Engineer: What is the target?

Analyst: It is the bacterial UPF0102 protein GX554_04460, or possibly one domain of it. The site spans the face of a helix, the loop after it and a neighbouring strand, with the C-terminal tail nearby. All structures here, and all verdicts on whether binding improves, declines or holds, come from computation rather than measurement.

Engineer: The target sequence is MDKRSKGAAGEELAVRYLKKRRYKILCRNFRTKSGEIDIIASKNNATVFIEVKLRNSASFGYPYEAVDKTKATHLQKTALAYLIQNNLSESPCKFEIVSILKDGDEYKIDIIPLDL

The starting binder, a nanobody numbered sequentially along its chain, is QVQLQESGGGLVQPGGSLRLSCAASGLTLSNYNMGWFRQAPGKEREFVAMILRFLNRTDYADSVKGRFTISRDNGKNTVYLQMDSLKPEDTAVYYCAANRGLLRGWRGIGKIDSWGQGTQVTVSS

Backbone model:
Amino acid sequence: MDKRSKGAAGEELAVRYLKKRRYKILCRNFRTKSGEIDIIASKNNATVFIEVKLRNSASFGYPYEAVDKTKATHLQKTALAYLIQNNLSESPCKFEIVSILKDGDEYKIDIIPLDL
Amino acid sequence: QVQLQESGGGLVQPGGSLRLSCAASGLTLSNYNMGWFRQAPGKEREFVAMILRFLNRTDYADSVKGRFTISRDNGKNTVYLQMDSLKPEDTAVYYCAANRGLLRGWRGIGKIDSWGQGTQVTVSS
């Protein structure tokens, strides 16, 4: 399996998990000149910008690890573009990580706040 | 219910420093532009500094540029104002303010959604 196949499988797991948690999926793979956001959803009248991280071992960093400043800037510019395009510029929003850890034949999925 | 609580005010000599804190409850800091305003006796409340919810962008009144630094810690749900090289004209009650918006900072008091109670800063010999 190549990286694209694993990435697509991880995103699909994230979408299913989010739907079970009452997220409404608004957009997937939203892209601008500034960057890309894996999943955009709504929950509790807030727009949620979501990055999906698929990991094969718990020995690699924990899911709450902050993105670096460059990635954070790109995420924020991309999120701002979405909010403006959709007339949501004064609406609440948040950034989250969907962390997927493969543990044998099962997956452990967590939704973690991403502080930017 | 949104509550903003300032602390760190006090009496300081000219040239001194103070750090103000604003602890927020009932809101998620990353959803708000956060700022500081001040009001001297007999004057209108005026803009001091603001940090936008996106891109770590800050805005300052000309009178405080280079001397004051606004910052935030979203994990502690707290905004700070580091005030250096204080002058007697900085004497005022300082108010924490929150505004919900994506665009550039809001300098007018009419755009503020929530205010703190204020903390007194006095700069005198």

What does the first trial, R53Q+L102G, do?

Analyst: The pair is predicted to boost binding and becomes the running best. The starting nanobody has no reliable placement on the target. Now its Gln53, in CDR2, grazes the target's Gln76 and Cys93, while Gly102, in CDR3, forms a backbone-to-backbone hydrogen bond with the target's Ser91. The substitutions arrive together, so neither can take the credit.

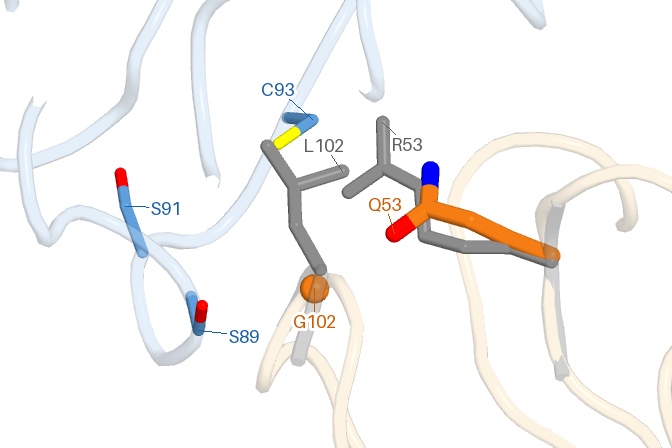
R53Q+L102G near target Ser89, Ser91 and Cys93, with the old binder laid onto the new pose, old side chains in gray, new ones in orange and target residues in blue. In every panel, a dashed line is a polar contact in that particular model; the text follows the consensus of the predictions, so the two can differ.

Engineer: What about L55H, in CDR2?

Analyst: Predicted binding is much weaker, so Leu55 stays. The leucine rests against Gln76 and Lys77 on the target's helix, and its backbone hydrogen-bonds to Gln76. With histidine, no dependable pose emerges. A flat, polar ring may fit poorly against the aliphatic stems of those side chains.

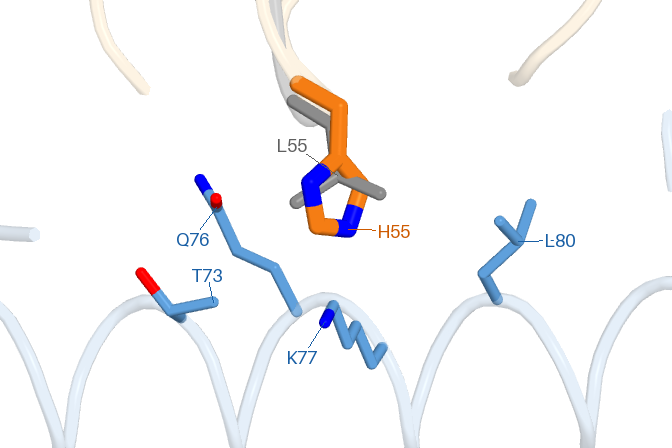
L55H beside target Thr73, Gln76, Lys77 and Leu80.

Engineer: And L103I, in CDR3?

Analyst: Predicted affinity rises, and Ile103 is carried forward. Leucine lies against the target's Leu80, Leu83, Ile84 and Ser89, with a main-chain hydrogen bond to Ser89. Isoleucine keeps all of this except the Leu83 contact. Both suit such a greasy patch, and the contacts don't explain the gain.

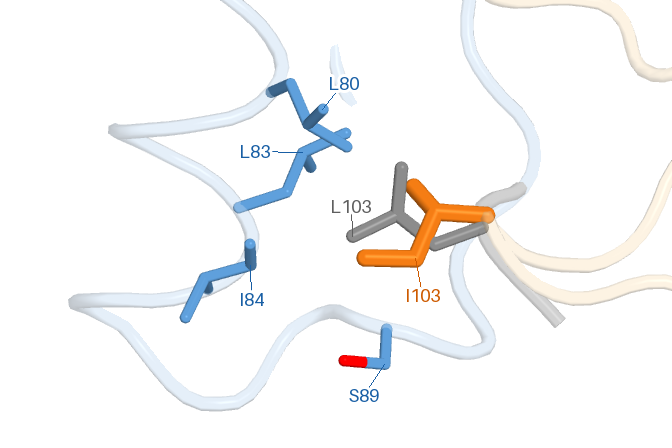
L103I with target Leu80, Leu83, Ile84 and Ser89.

Engineer: How does S30Y fare, in CDR1?

Analyst: It is predicted to diminish binding, and Ser30 is kept. Serine only brushes Leu114, Asp115 and Leu116 in the target's tail, whereas tyrosine presses against Leu114 and Asp115. Closer contact need not help: a bulky ring may be an awkward neighbour for the aspartate.

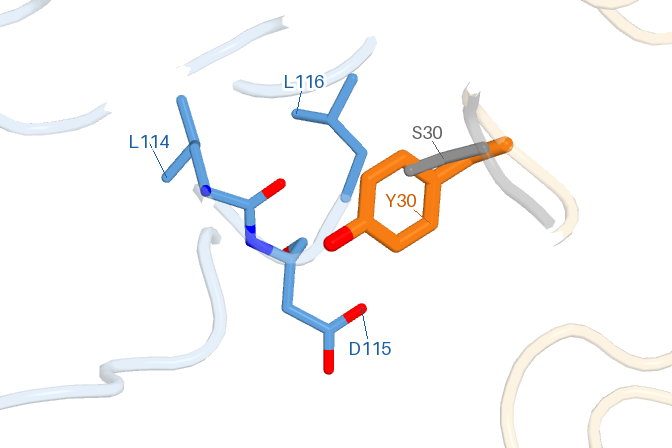
S30Y next to target Leu114, Asp115 and Leu116.

Engineer: What happens with I103N?

Analyst: Predicted binding is about the same, and the running best keeps Ile103. Asparagine gives up packing against the target's Ile84 and Ser89 but retains the Leu80 contact and the backbone bond to Ser89. The binder's Arg104 also gains contact with the target's Glu90. That may compensate, or the backbone bond may matter more than a hydrophobic side chain here.

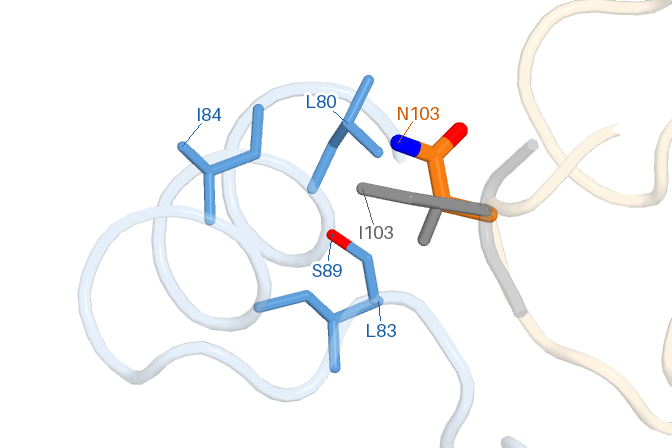
I103N with target Leu80, Leu83, Ile84 and Ser89.

Engineer: What comes of F54P+G101Y?

Analyst: Predicted affinity falls sharply, and neither is kept. Phe54, in CDR2, sits between the target's helix and strand, against Gln76, Leu83, Cys93 and Phe95. Gly101, in CDR3, only skims the target's Glu90. The variant cannot be placed with confidence. Proline removes the ring and constrains the backbone, while tyrosine adds bulk, and either could be responsible.

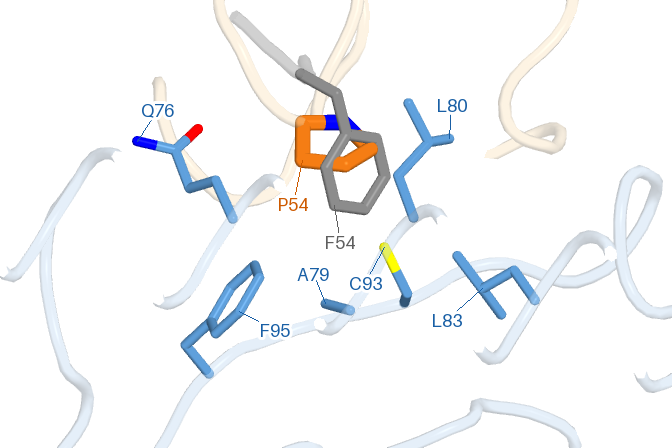
F54P among target Gln76, Ala79, Leu80, Leu83, Cys93 and Phe95.

Engineer: And Q53W+G102L?

Analyst: Predicted affinity is essentially unchanged, so the running best stands. Gln53's hydrogen bond to the backbone of the target's Cys93 gives way to tryptophan packing against Gln76, Leu80, Cys93 and Phe95. Leu102 replaces glycine's backbone bond to Ser91 with packing along the target's Glu90, Ser91 and Pro92. The binder's Arg104 gains packing and a backbone bond with Ser89, but its Phe54 loses Gln76, Leu83 and Cys93. Tryptophan seems to compete with Phe54 for the same surface, so gains and losses may cancel.

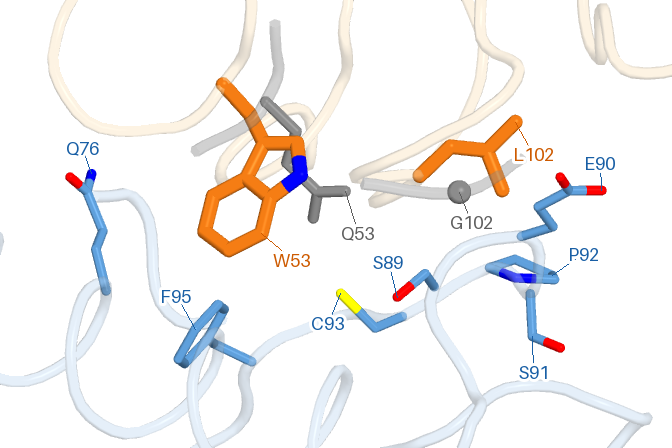
Q53W+G102L with target Gln76, Ser89, Glu90, Ser91, Pro92, Cys93 and Phe95.

Engineer: What does N99R do in CDR3?

Analyst: Predicted binding is stronger, and Arg99 joins the running best. Asparagine makes no lasting contact with the target, whereas arginine forms a salt bridge with the target's Glu90. Its long, positively charged side chain probably reaches a partner that asparagine cannot. Meanwhile, the binder's Gly102 shifts its backbone bond from Ser91 to Ser89.

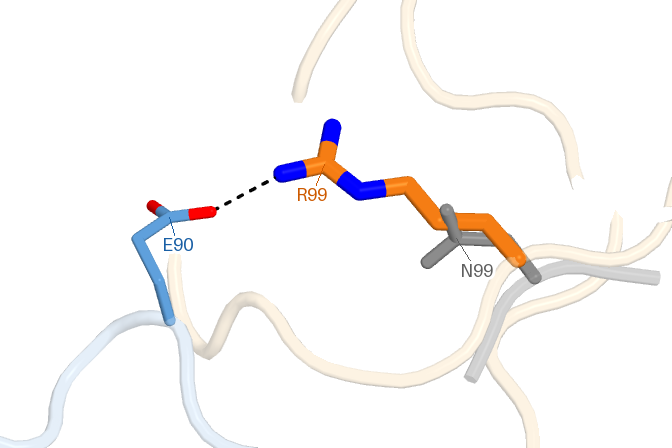
N99R and target Glu90.

Engineer: How about L55T?

Analyst: It is predicted to diminish binding greatly and is dropped. In the running best, Leu55 lies across the target's Thr73, Gln76, Lys77 and Leu80, still bonding to Gln76 through its backbone. Threonine yields no trustworthy pose. Shorter and more polar, it probably cannot cover that stretch of helix.

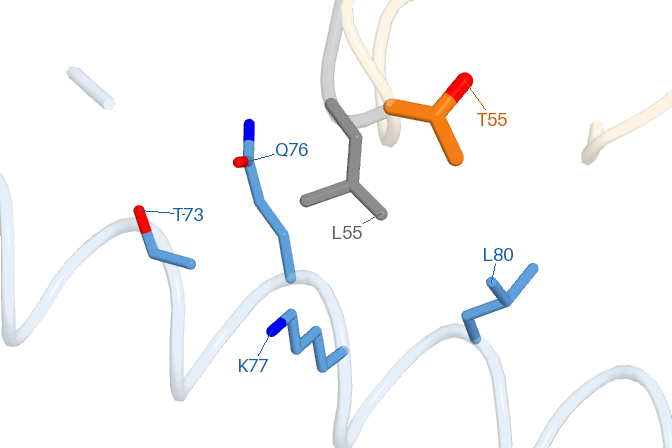
L55T beside target Thr73, Gln76, Lys77 and Leu80.

Engineer: And L55D?

Analyst: Predicted affinity falls steeply, and Leu55 remains. Leucine's packing along the helix gives way to an uncertain placement. Aspartate could in principle pair with the target's Lys77, but this spot appears to need nonpolar contact, and partly burying a charge is costly.

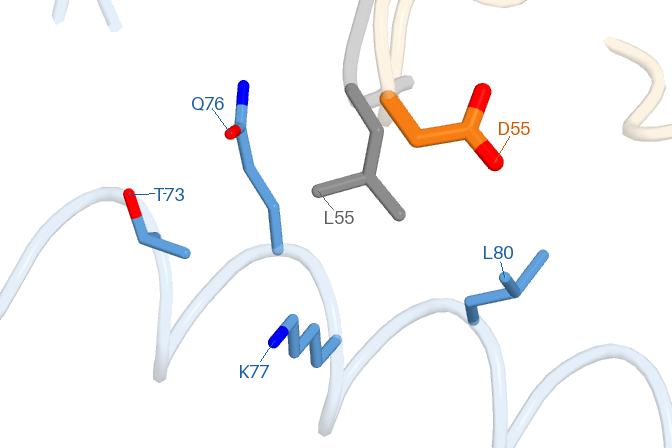
L55D beside target Thr73, Gln76, Lys77 and Leu80.

Engineer: What is the outcome of F54H+L55N?

Analyst: Predicted binding is far weaker, and both are discarded. Phe54 packs against the target's Gln76, Leu80, Leu83, Cys93 and Phe95, with Leu55 on the helix beside it. The variant has no settled pose. Making both side chains polar plausibly removes the interface's hydrophobic centre, though their effects cannot be separated.

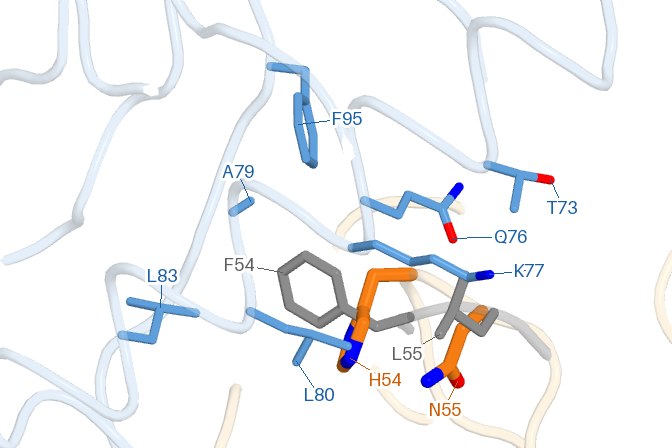
F54H+L55N laid onto the earlier design's pose, with target Thr73, Gln76, Lys77, Ala79, Leu80, Leu83 and Phe95.

Engineer: What about N31L+L55N?

Analyst: The pair is predicted to diminish binding severely, leaving the running best as it is. Asn31, in CDR1, rests against the target's Lys94 and Leu55 against the helix, but the variant finds no reliable position. Losing Leu55 is the likelier cause, given the single substitutions there, although N31L is not tested alone.

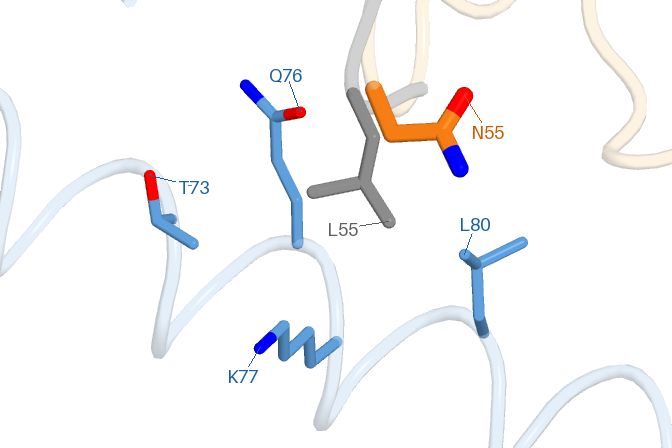
L55N laid onto the earlier design's pose, with target Thr73, Gln76, Lys77 and Leu80.

Engineer: And F54S?

Analyst: Predicted affinity falls a long way, so serine is rejected. Phenylalanine bridges the target's helix and strand, while serine gives no convincing pose. This substitution isolates position 54, and suggests that a small polar side chain cannot fill the hydrophobic space by the target's Leu80 and Phe95.

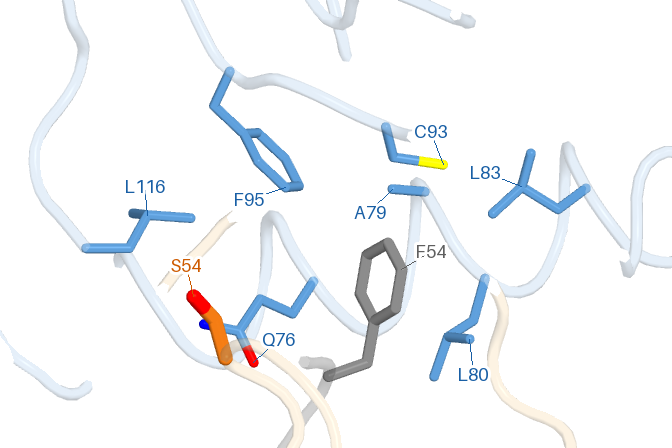
F54S laid onto the earlier design's pose, with target Gln76, Ala79, Leu80, Leu83, Cys93, Phe95 and Leu116.

Engineer: How does L55Q+G102I turn out?

Analyst: Predicted binding is much weaker, and neither is carried forward. Leu55's helix packing and Gly102's backbone bond to the target's Ser89 are replaced by an unresolved pose. Glutamine has the reach but brings a polar tip, and branched isoleucine may restrict CDR3. Either or both could contribute.

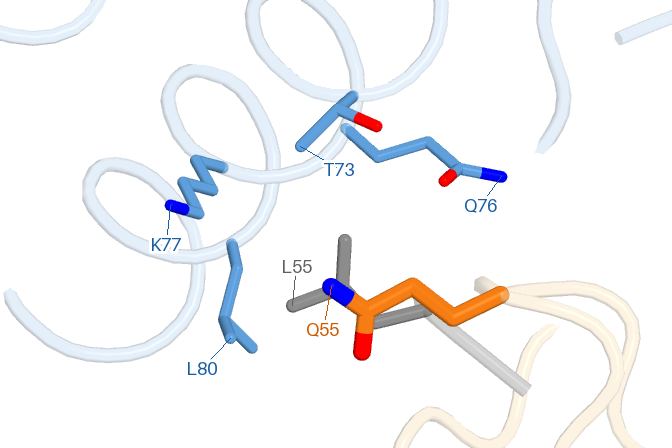
L55Q beside target Thr73, Gln76, Lys77 and Leu80.

Engineer: What does L55V do?

Analyst: Predicted affinity falls heavily, and leucine stays. Although valine is nonpolar, it too leaves the binder without a credible pose. It is shorter and branches nearer the backbone, so spanning the target's helix from Thr73 to Leu80 seems to take leucine's length and shape as well as its hydrophobicity.

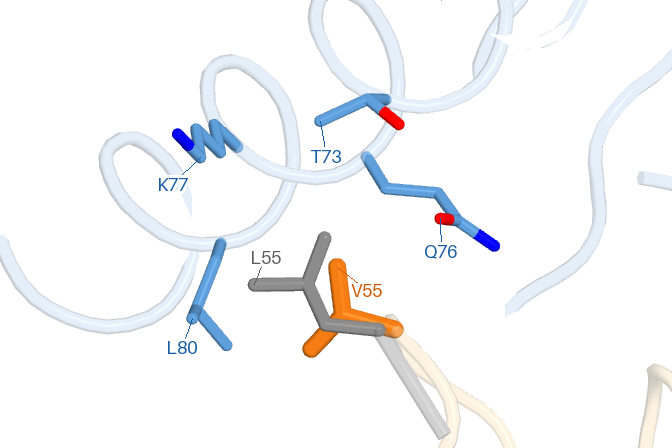
L55V beside target Thr73, Gln76, Lys77 and Leu80.

Engineer: And F54L?

Analyst: It is predicted to boost binding and becomes the running best. Leucine keeps phenylalanine's contacts with the target's Gln76, Leu80, Cys93 and Phe95 but lets go of Leu83, which the binder's Ile103 picks up. The binder's Ser30 gains packing against Asp115, while its Asn31 loses Lys94 and its Leu55 loses Leu80. A smaller hydrophobic side chain may let the loops settle better, and an aromatic ring appears unnecessary.

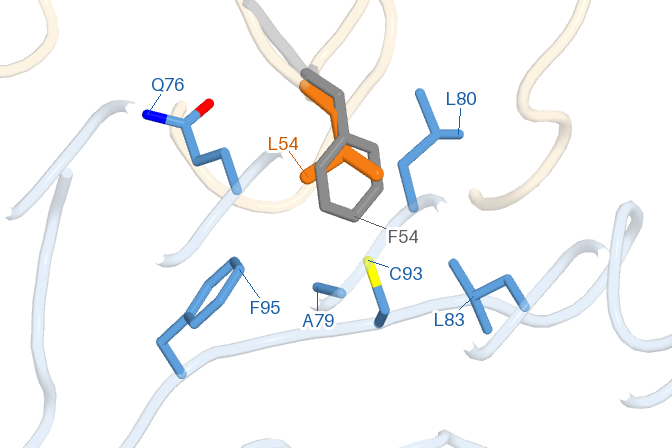
F54L among target Gln76, Ala79, Leu80, Leu83, Cys93 and Phe95.

Engineer: Which design is best overall?

Analyst: The one carrying R53Q+F54L+N99R+L102G+L103I. Its predicted binding is far stronger than the starting nanobody's, and its interface is modelled with confidence.

Its sequence is QVQLQESGGGLVQPGGSLRLSCAASGLTLSNYNMGWFRQAPGKEREFVAMILQLLNRTDYADSVKGRFTISRDNGKNTVYLQMDSLKPEDTAVYYCAARRGGIRGWRGIGKIDSWGQGTQVTVSS

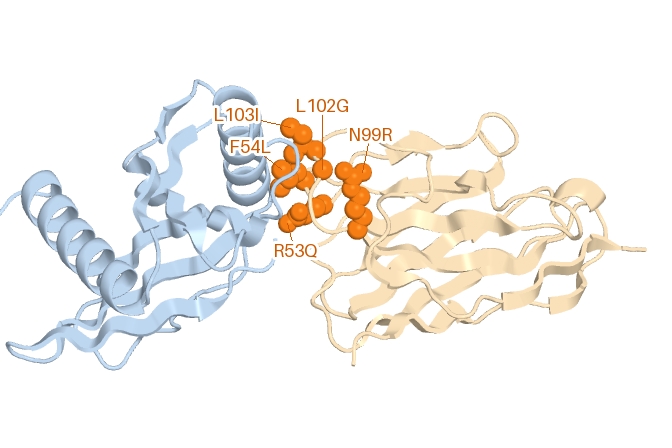
The whole final complex, with the target in pale blue, the binder in pale orange and side chains that differ from the start as orange spheres.

Engineer: So what does this target want from a binder?

Analyst: The predictions favor a hydrophobic pair in CDR2: leucine, ahead of phenylalanine, at 54 between the target's helix and strand, and leucine at 55 along the helix. Beside them, the binder's Gln53 bonds to the target's Cys93 backbone and its Arg57 leans on Leu80.

In CDR3, they favor arginine at 99 to pair with the target's Glu90, and backbone bonds from 102 and 103 to Ser89. Glycine serves at 102, though leucine is tolerated alongside Trp53. Isoleucine at 103 covers the target's Leu80, Leu83 and Ile84, but asparagine does about as well. In CDR1, a small serine at 30 hydrogen-bonds to the target's Asp115.

They argue against tyrosine at 30, a small polar residue at 54 and, above all, polar, charged or shorter replacements for Leu55.